Side-chain swaps in an antibody Fv against a Cellulomonas response regulator

The target is a response regulator transcription factor from Cellulomonas, possibly just one domain of it: MRAGEQVLDPKVTGVVVSQWRAWAAGRSTPEPSGGGGLALAVASLTQREREVLIAVARGGSNPDVADQLGVGEATVKAHVHALLRKLGCTTRTQLVVAAYESGLITVGH

The starting antibody Fv is: VH: EVQLQESGPGLVQPSQSLSITCTVSGFSLTSNTVHWVRQSPGKGLEWLGVIYPIGVSDYNAAFISRLSISKDNSKSQVFFKMNSLQTNDTAIYFCVRAKLGTGAFDYWGQGTLVTVSA VL: DVLMTQTPLSLPVSLGDQASISCRSSQTLLDDFGDNYLEWYLQKPGQSPKLLIYKASNRASGVPDRFSGSGSGTDFTLKISRVEAADLGVYYCFQNLYTPLTFGGGTKLEIK

This is the structural model for those sequences.
């Protein structure tokens, strides 16, 4: 991911990094060096799914995401459920990790 | 009232960089998405990229190696920078607002013509 | 990339006629929630494109009801029931579902 002056909220940065490390430590199977499975999954998302994933990764609750995108909370909830399924995630925190791991969002100041 | 206005250099030499500033009014960049589109005789309308309210950018893969989009929310400005211009980059460049809820391009700037000529 | 094919390239009409413009996409534009992310724009000479239709069939604010959009999936149509001089220009379809977002090649509506 090029460009984008993204700065993680300091309140989220520490949590995201330690949860990512715990998730990585729990996985004993080497991932293929192509690393492309998650990146390909994120790249194949619709524009709306990418918008929701980005908003969730910035720590938005479903009401916050609904406000940012101008849609109803039920629509956001449905998108979050679809994202969990499509990205092989079971928690909202794992969606945040997926957004950073895939390169959709980068950590910076 | 919603307005977007592009300001660019007009004429650029091959291999040089292009910088365009989009100044917006009537809406906030902290809650609205802005896209960039160009129009050329050879390729018609082309989508180039987008910057989201949170400052994350995404790009047309054909341009990702040489295009950067950023913004300054407090100045209500979006910045477009493209490197390594060639003559086929001659086009009218637009900044465009995506409507909340639908994503449709409901307001377009007037466009700025950029000519790339030796 | 989603290829957007418009027909015809040029559509000569008389004022008051009905006009019909076709747009076909190489992939379905129907999302998981039942919305078709297909838009229509009109560009008059020397002007920026203006939004006419979003989500295949919804008229944008201020667009007269003589404009109607229809279709789903990969096949879409824009109809103008009674062409007026103000309707002349180039019409573009646009898919807003998959990156890169892509436009059709345009259809020029002009007087016979």
């Amino acid at each position: 991911m090029r460009a984008g002056e993204q700065v993680l909220d300091p309140k989220v940065t520490g949590v995201v990094v330690s949860q990512w490390r715990a998730w990585a430590a729990g996985r004993s199977t080497p991932e293929p060096s192509g690393g492309g499975g998650l990146a390909l999954a994120v790249a194949s998302l619709t524009q709306r799914e990418r918008e929701v994933l980005i908003a969730v990764a910035r720590g938005g609750s479903n009401p916050d995401v609904a406000d940012q995108l101008g849609v109803g909370e039920a629509t956001v909830k449905a998108h979050v459920h679809a994202l969990l399924r499509k990205l092989g995630c079971t928690t909202r925190t794992q969606l945040v990790v997926a957004a950073y791991e895939s390169g959709l969002i980068t950590v910076g100041h | 009232e919603v307005q977007l206005q592009e300001s660019g250099p007009g004429l650029v030499q091959p291999s040089q960089s292009l910088s365009i500033t989009c100044t917006v009014s009537g809406f906030s960049l902290t809650s609205n998405t802005v896209h960039w589109v160009r129009q050329s005789p050879g390729k018609g309308l082309e989508w180039l990229g987008v910057i989201y309210p949170i400052g994350v950018s995404d790009y047309n893969a054909a341009f990702i190696s040489r295009l950067s989009i950023s913004k300054d929310n407090s100045k209500s400005q979006v910045f477009f920078k493209m490197n390594s211009l060639q003559t086929n980059d001659t086009a009218i460049y637009f900044c465009v607002r995506a409507k909340l809820g639908t994503g449709a391009f409901d307001y377009w700037g007037q466009g700025t013509l950029v000519t790339v000529s030796a | 990339d989603v290829l957007m094919t418009q027909t015809p390239l040029s559509l000569p009409v008389s004022l008051g006629d009905q006009a019909s413009i076709s747009c076909r996409s190489s992939q379905t534009l129907l999302d998981d929630f039942g919305d078709n992310y297909l838009e229509w724009y009109l560009q008059k000479p020397g002007q920026s494109p203006k939004l006419l239709i979003y989500k295949a069939s919804n008229r944008a604010s201020g667009v007269p009801d003589r404009f109607s959009g229809s279709g789903s999936g990969t096949d879409f149509t824009l109809k103008i029931s009674r062409v007026e001089a103000a309707d002349l220009g180039v019409y573009y379809c646009f898919q807003n579902l998959y990156t890169p977002l892509t436009f059709g090649g345009g259809t020029k509506l002009e007087i016979k």

H: and L: mark the antibody's heavy and light chains, numbered sequentially, and residues without a prefix belong to the target. The site centers on the helical stretch from Gln47 to Arg58. CDR-H2 covers Arg50, Glu51 and Ile54, CDR-L3 lies along Thr46 to Arg48, CDR-H3 meets Leu69, and CDR-L1 reaches Ala78 and His79.

Every structure and binding outcome here is computed, and none is measured. Each step is made on the incumbent, the best design so far, and compared with it.

Step 1 is H:G101N in CDR-H3, where the glycine makes a backbone-to-backbone hydrogen bond with Leu69. Predicted affinity is about the same, so the swap is not kept. The asparagine preserves that bond and rests against Gly70, while L:Thr99 loses a hydrogen bond to Gln47. A main-chain contact can plausibly survive a modest side chain without benefiting from it.

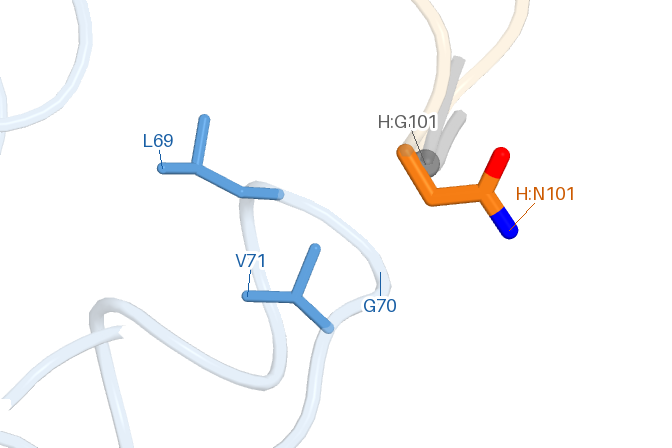
H:G101N beside Leu69, Gly70 and Val71, with the old side chain gray, the new one orange and target residues blue. These views use one predicted model apiece and draw its polar contacts as dashes; the discussion ignores those that don't recur across predictions.

Step 2 combines H:D58Q and H:Y59K in CDR-H2. H:Asp58 forms a salt bridge with Arg50, and H:Tyr59 has no consistent target contact. The pair is predicted to impair binding severely and is dropped. No reliable bound arrangement emerges. Removing the negative charge opposite Arg50 is a likely cause, but the lysine could also contribute.

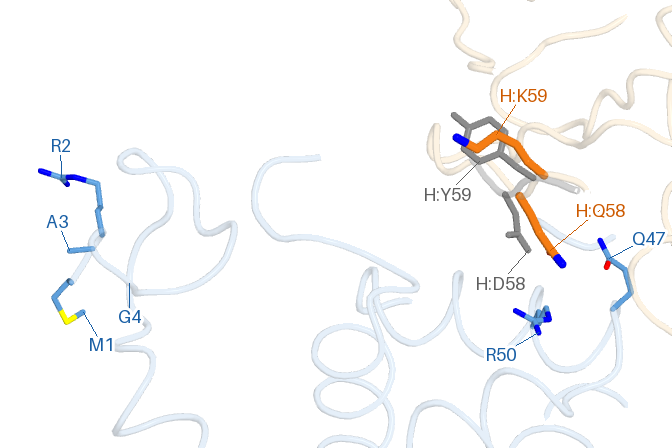
H:D58Q and H:Y59K, with target residues including Gln47 and Arg50.

Step 3 tries L:N96Q in CDR-L3, where the asparagine hydrogen-bonds to Arg48 through both backbone and side chain. Predicted affinity is far lower, and the asparagine stays. The variant cannot be placed on the target with confidence. Glutamine offers the same amide one carbon farther out, which suggests that reach matters here.

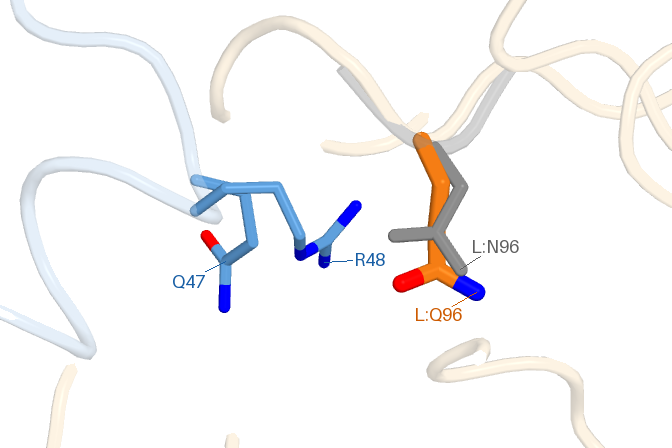
L:N96Q laid onto the earlier design's pose, near Gln47 and Arg48.

Step 4 is H:V56T, changing a CDR-H2 valine that sits against Ile54 and Ile105. This is expected to reduce affinity and is set aside. The modelled docking becomes uncertain. Threonine has nearly the shape of valine but trades a methyl for a hydroxyl, probably a poor match for these hydrophobic neighbors.

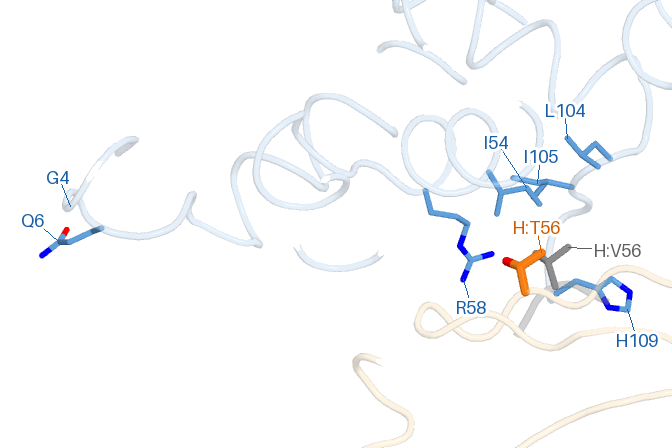
H:V56T, with target residues including Ile54, Arg58, Leu104 and Ile105.

Step 5 pairs H:Y59L with L:L101Y. H:Tyr59 makes no lasting contact, and L:Leu101 in CDR-L3 only grazes Gln47. Together they are predicted to impair binding greatly, so neither is kept. There is no trustworthy complex to inspect, and the sparse original contacts do not explain the loss.

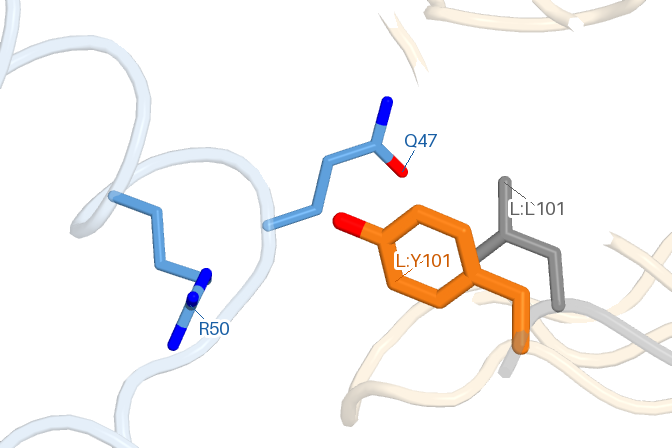
L:L101Y near Gln47 and Arg50.

Step 6 makes L:Y37I and L:L97F. L:Tyr37 in CDR-L1 lies against Arg48, while L:Leu97 in CDR-L3 touches Thr46 and shares a main-chain hydrogen bond with Gln47. Predicted affinity is much lower, leaving the starting design as incumbent. The binding position is poorly defined. Losing the ring beside Arg48 or crowding Thr46 could each be responsible.

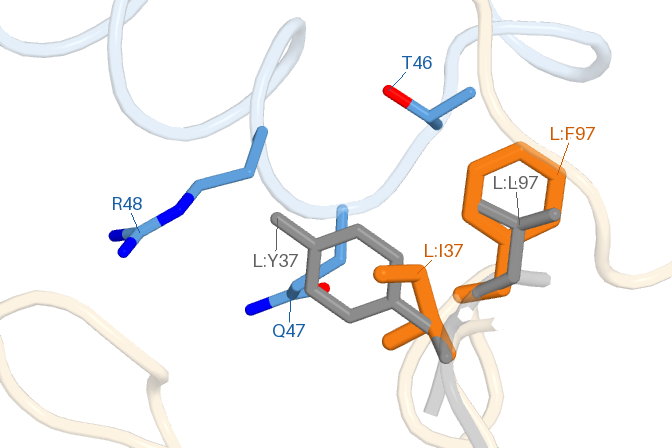
L:L97F and L:Y37I around Thr46, Gln47 and Arg48.

Step 7 is H:G103N, at a CDR-H3 glycine with no regular target contact. The swap is predicted to improve binding and becomes the incumbent. The new amide hydrogen-bonds to Glu51. Nearby, H:Leu100 now meets Leu69 and Gly70, and the H:Gly101 backbone bonds to Arg48. In exchange, H:Tyr52 loses its bond to Gln47, L:Tyr37 leaves Arg48, and L:Asn96 loses its backbone bond to Arg48. The gain probably reflects both the new polar partner and a reseating of CDR-H3.

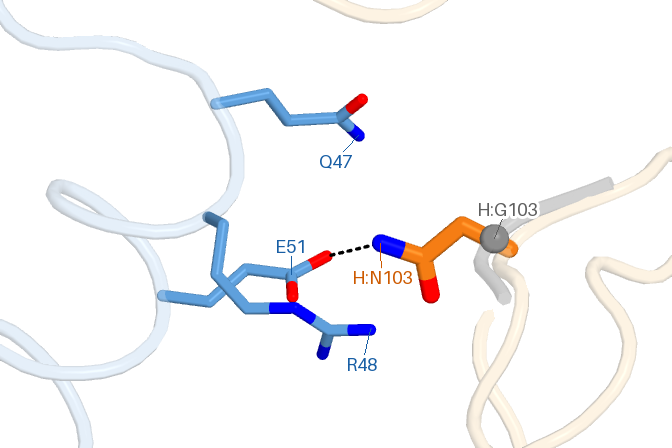
H:G103N with Gln47, Arg48 and Glu51.

Step 8 tries L:T99Y in CDR-L3, where the threonine now only brushes Gln47 and Arg50. Predicted affinity is higher, and the swap is carried forward. The tyrosine lies against both residues and hydrogen-bonds to Gln47, although L:Leu101 loses touch with that glutamine. The ring likely fills space that threonine could not reach, since long polar side chains offer carbon surface for packing too.

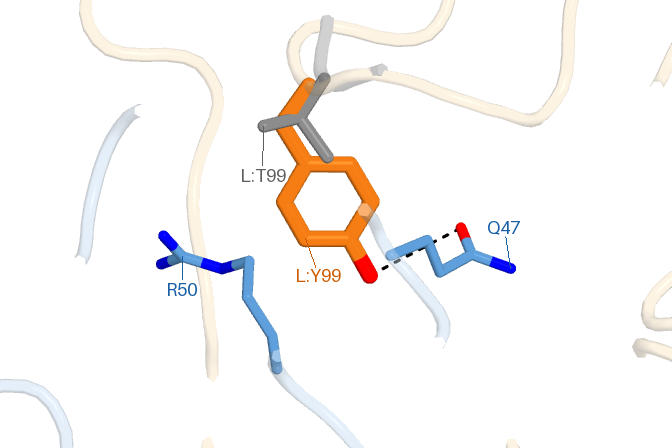
L:T99Y beside Gln47 and Arg50.

Step 9 is H:Y52L, replacing a CDR-H2 tyrosine that covers Glu51 and Ile54. This is expected to reduce affinity sharply and is rejected. Leucine still reaches Ile54 but no longer Glu51, and new contacts from H:Val56 to Arg58 and L:Leu101 to Gln47 do not compensate. The broad ring seems necessary to span this turn of the helix.

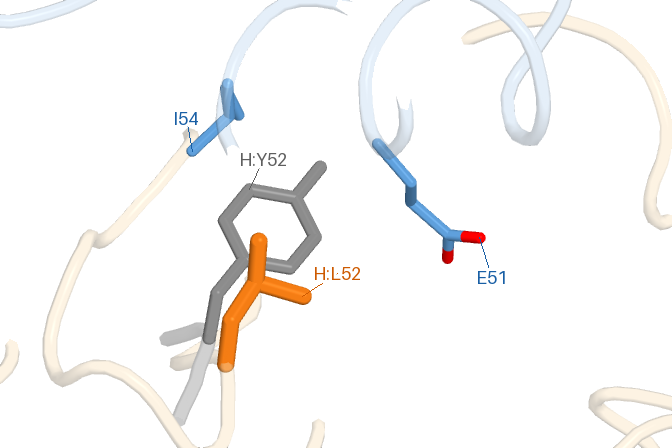
H:Y52L against Glu51 and Ile54.

Step 10 combines H:P53I and H:V56I in CDR-H2. The proline has no stable contact at this point, and the valine touches Ile54 and Ile105. Predicted affinity is lower, so the incumbent stands. H:Ile53 reaches Gln68, and H:Ile56 adds Arg58 to the valine's partners, so the contacts do not account for the decline. The proline may help hold the loop's shape, though this pair alone cannot show that.

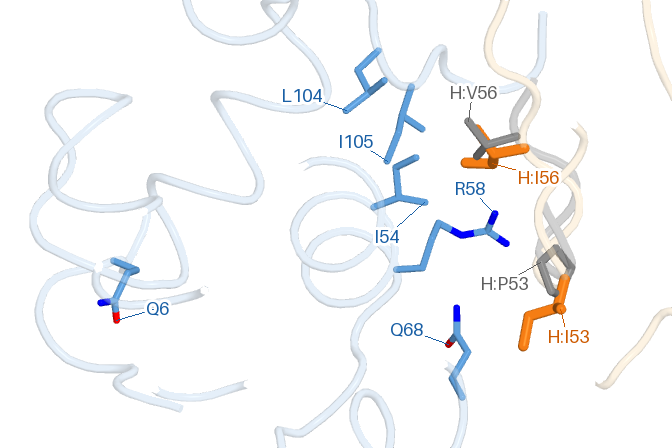
H:P53I and H:V56I, with target residues including Ile54, Arg58, Gln68 and Ile105.

Step 11 brings in H:T33K and H:L100R. H:Thr33 in CDR-H1 makes no steady contact, while H:Leu100 in CDR-H3 rests on Leu69 and Gly70. The pair is expected to enhance affinity, and both swaps join the incumbent. The lysine lies along Glu51, forms a salt bridge with it and hydrogen-bonds to Gln47. The arginine hydrogen-bonds to the backbone of Asp67 and Gln68. Positive side chains suit a carboxylate and exposed carbonyls near a helix end, so either or both could supply the gain.

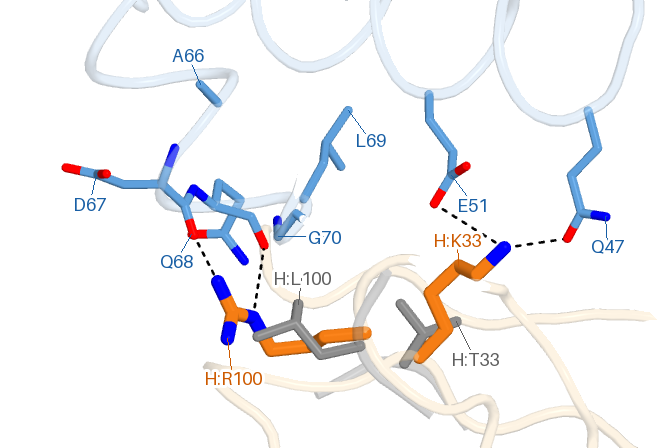
H:T33K and H:L100R, with target residues including Gln47, Glu51, Asp67 and Gln68.

Step 12 is H:I54W with H:G101Y. H:Ile54 in CDR-H2 contacts the target's Ile54 and Arg58, and H:Gly101 bonds through its backbone to Arg48 and Leu69. The combination is predicted to impair binding and is discarded. Tryptophan touches Ala55, Arg58 and Gln68 but leaves Ile54. Tyrosine keeps the Arg48 bond and meets Val71 but gives up Leu69. H:Asn103 also loses Glu51, while H:Arg100 gains Arg48 and L:Phe33 gains Thr75. The added bulk may displace better contacts than it creates, though neither ring can be blamed individually.

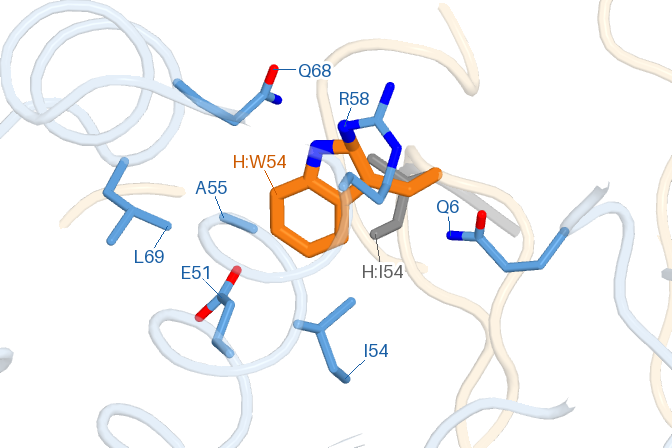
H:I54W, with target residues including Ile54, Ala55, Arg58 and Gln68.

Step 13 tries L:N96R. In the current incumbent, this asparagine directs its backbone and side-chain hydrogen bonds to Gln47. Predicted affinity is far lower, and the swap is not adopted. Arginine keeps those bonds, but H:Lys33 loses its hydrogen bond to Gln47 and its packing against Glu51. Taken with the glutamine result, this suggests that longer side chains disturb a closely fitted spot.

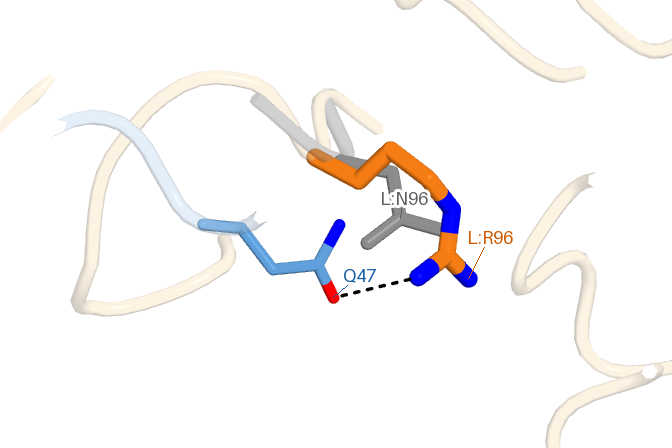
L:N96R beside Gln47.

Step 14 is H:N103D, changing the amide that hydrogen-bonds to Glu51. Predicted binding is essentially unchanged, so the asparagine remains. Aspartate forms a salt bridge with Arg48 but brings its negative charge close to Glu51. Elsewhere, H:Val56 picks up Arg58 and L:Phe33 picks up Thr75. Attraction and repulsion may roughly cancel.

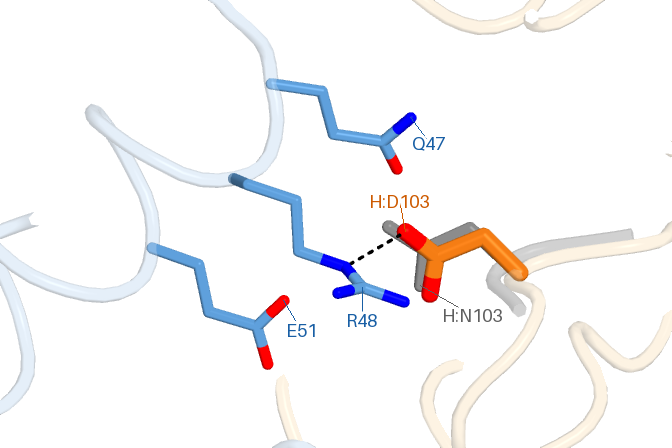
H:N103D among Gln47, Arg48 and Glu51.

Step 15 tests H:V56I alone, at the valine facing Ile54 and Ile105. Predicted affinity holds level, and the incumbent keeps its valine. Isoleucine touches the same partners. Since threonine fared worse, hydrophobic character seems to matter more here than an extra carbon. This also points toward H:P53I as the problem in step 10, although the incumbent has changed since then.

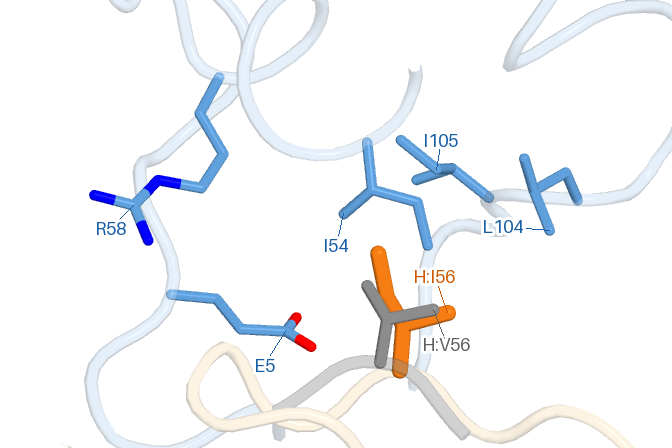
H:V56I, with target residues including Ile54, Arg58 and Ile105.

Step 16 pairs H:G55N with L:Y98R. The CDR-H2 glycine has no persistent contact, and the CDR-L3 tyrosine lies over Leu45 and Thr46. The expected effect on affinity is negligible, and neither is retained. The asparagine just skims Arg58. The arginine keeps Thr46 and trades Leu45 packing for a hydrogen bond to the Ser44 backbone, perhaps an even exchange.

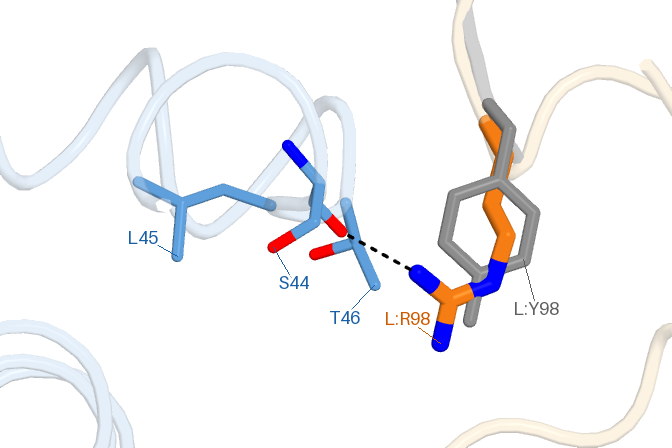
L:Y98R along Ser44, Leu45 and Thr46.

The best design overall is the incumbent from step 11, carrying H:T33K, H:L100R, H:G103N and L:T99Y. Its predicted affinity is far higher than that of the start, and its interface is modelled with confidence.

Its sequences are: VH: EVQLQESGPGLVQPSQSLSITCTVSGFSLTSNKVHWVRQSPGKGLEWLGVIYPIGVSDYNAAFISRLSISKDNSKSQVFFKMNSLQTNDTAIYFCVRAKRGTNAFDYWGQGTLVTVSA VL: DVLMTQTPLSLPVSLGDQASISCRSSQTLLDDFGDNYLEWYLQKPGQSPKLLIYKASNRASGVPDRFSGSGSGTDFTLKISRVEAADLGVYYCFQNLYYPLTFGGGTKLEIK

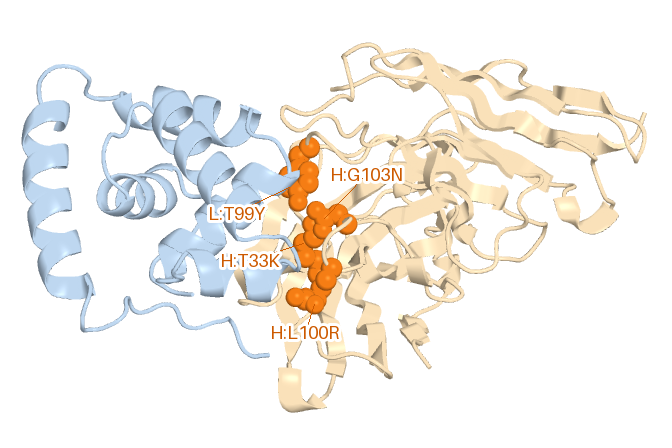
The whole final complex, with the target pale blue, the binder pale orange and side chains that differ from the start as orange spheres.

For this target, the predictions favor a binder that surrounds Gln47, Arg50 and Glu51 with well-fitted polar and aromatic partners. Glu51 takes an amide from H:Asn103 and packing from H:Tyr52, whose ring leucine cannot replace. Gln47 pairs with the short L:Asn96 and the L:Leu97 backbone, while L:Tyr99 covers Gln47 and Arg50. The positive pair H:Lys33 and H:Arg100, tested only together, serves Glu51 and the backbone at Asp67 and Gln68. An acid at H:58 opposite Arg50 also looks worth keeping, though it was never changed alone.

Beside this polar core, the predictions favor hydrophobic cover for Ile54 and Ile105, with valine or isoleucine at H:56. Glycine at H:101 suffices for the backbone bonds to Arg48 and Leu69. They argue against lengthening L:Asn96, putting a hydroxyl at H:56, or placing large rings at H:54 and H:101 together, and they suggest caution with H:Pro53 and H:Tyr59. Extra contacts alone are a poor guide, because several variants gain them with no rise in predicted affinity.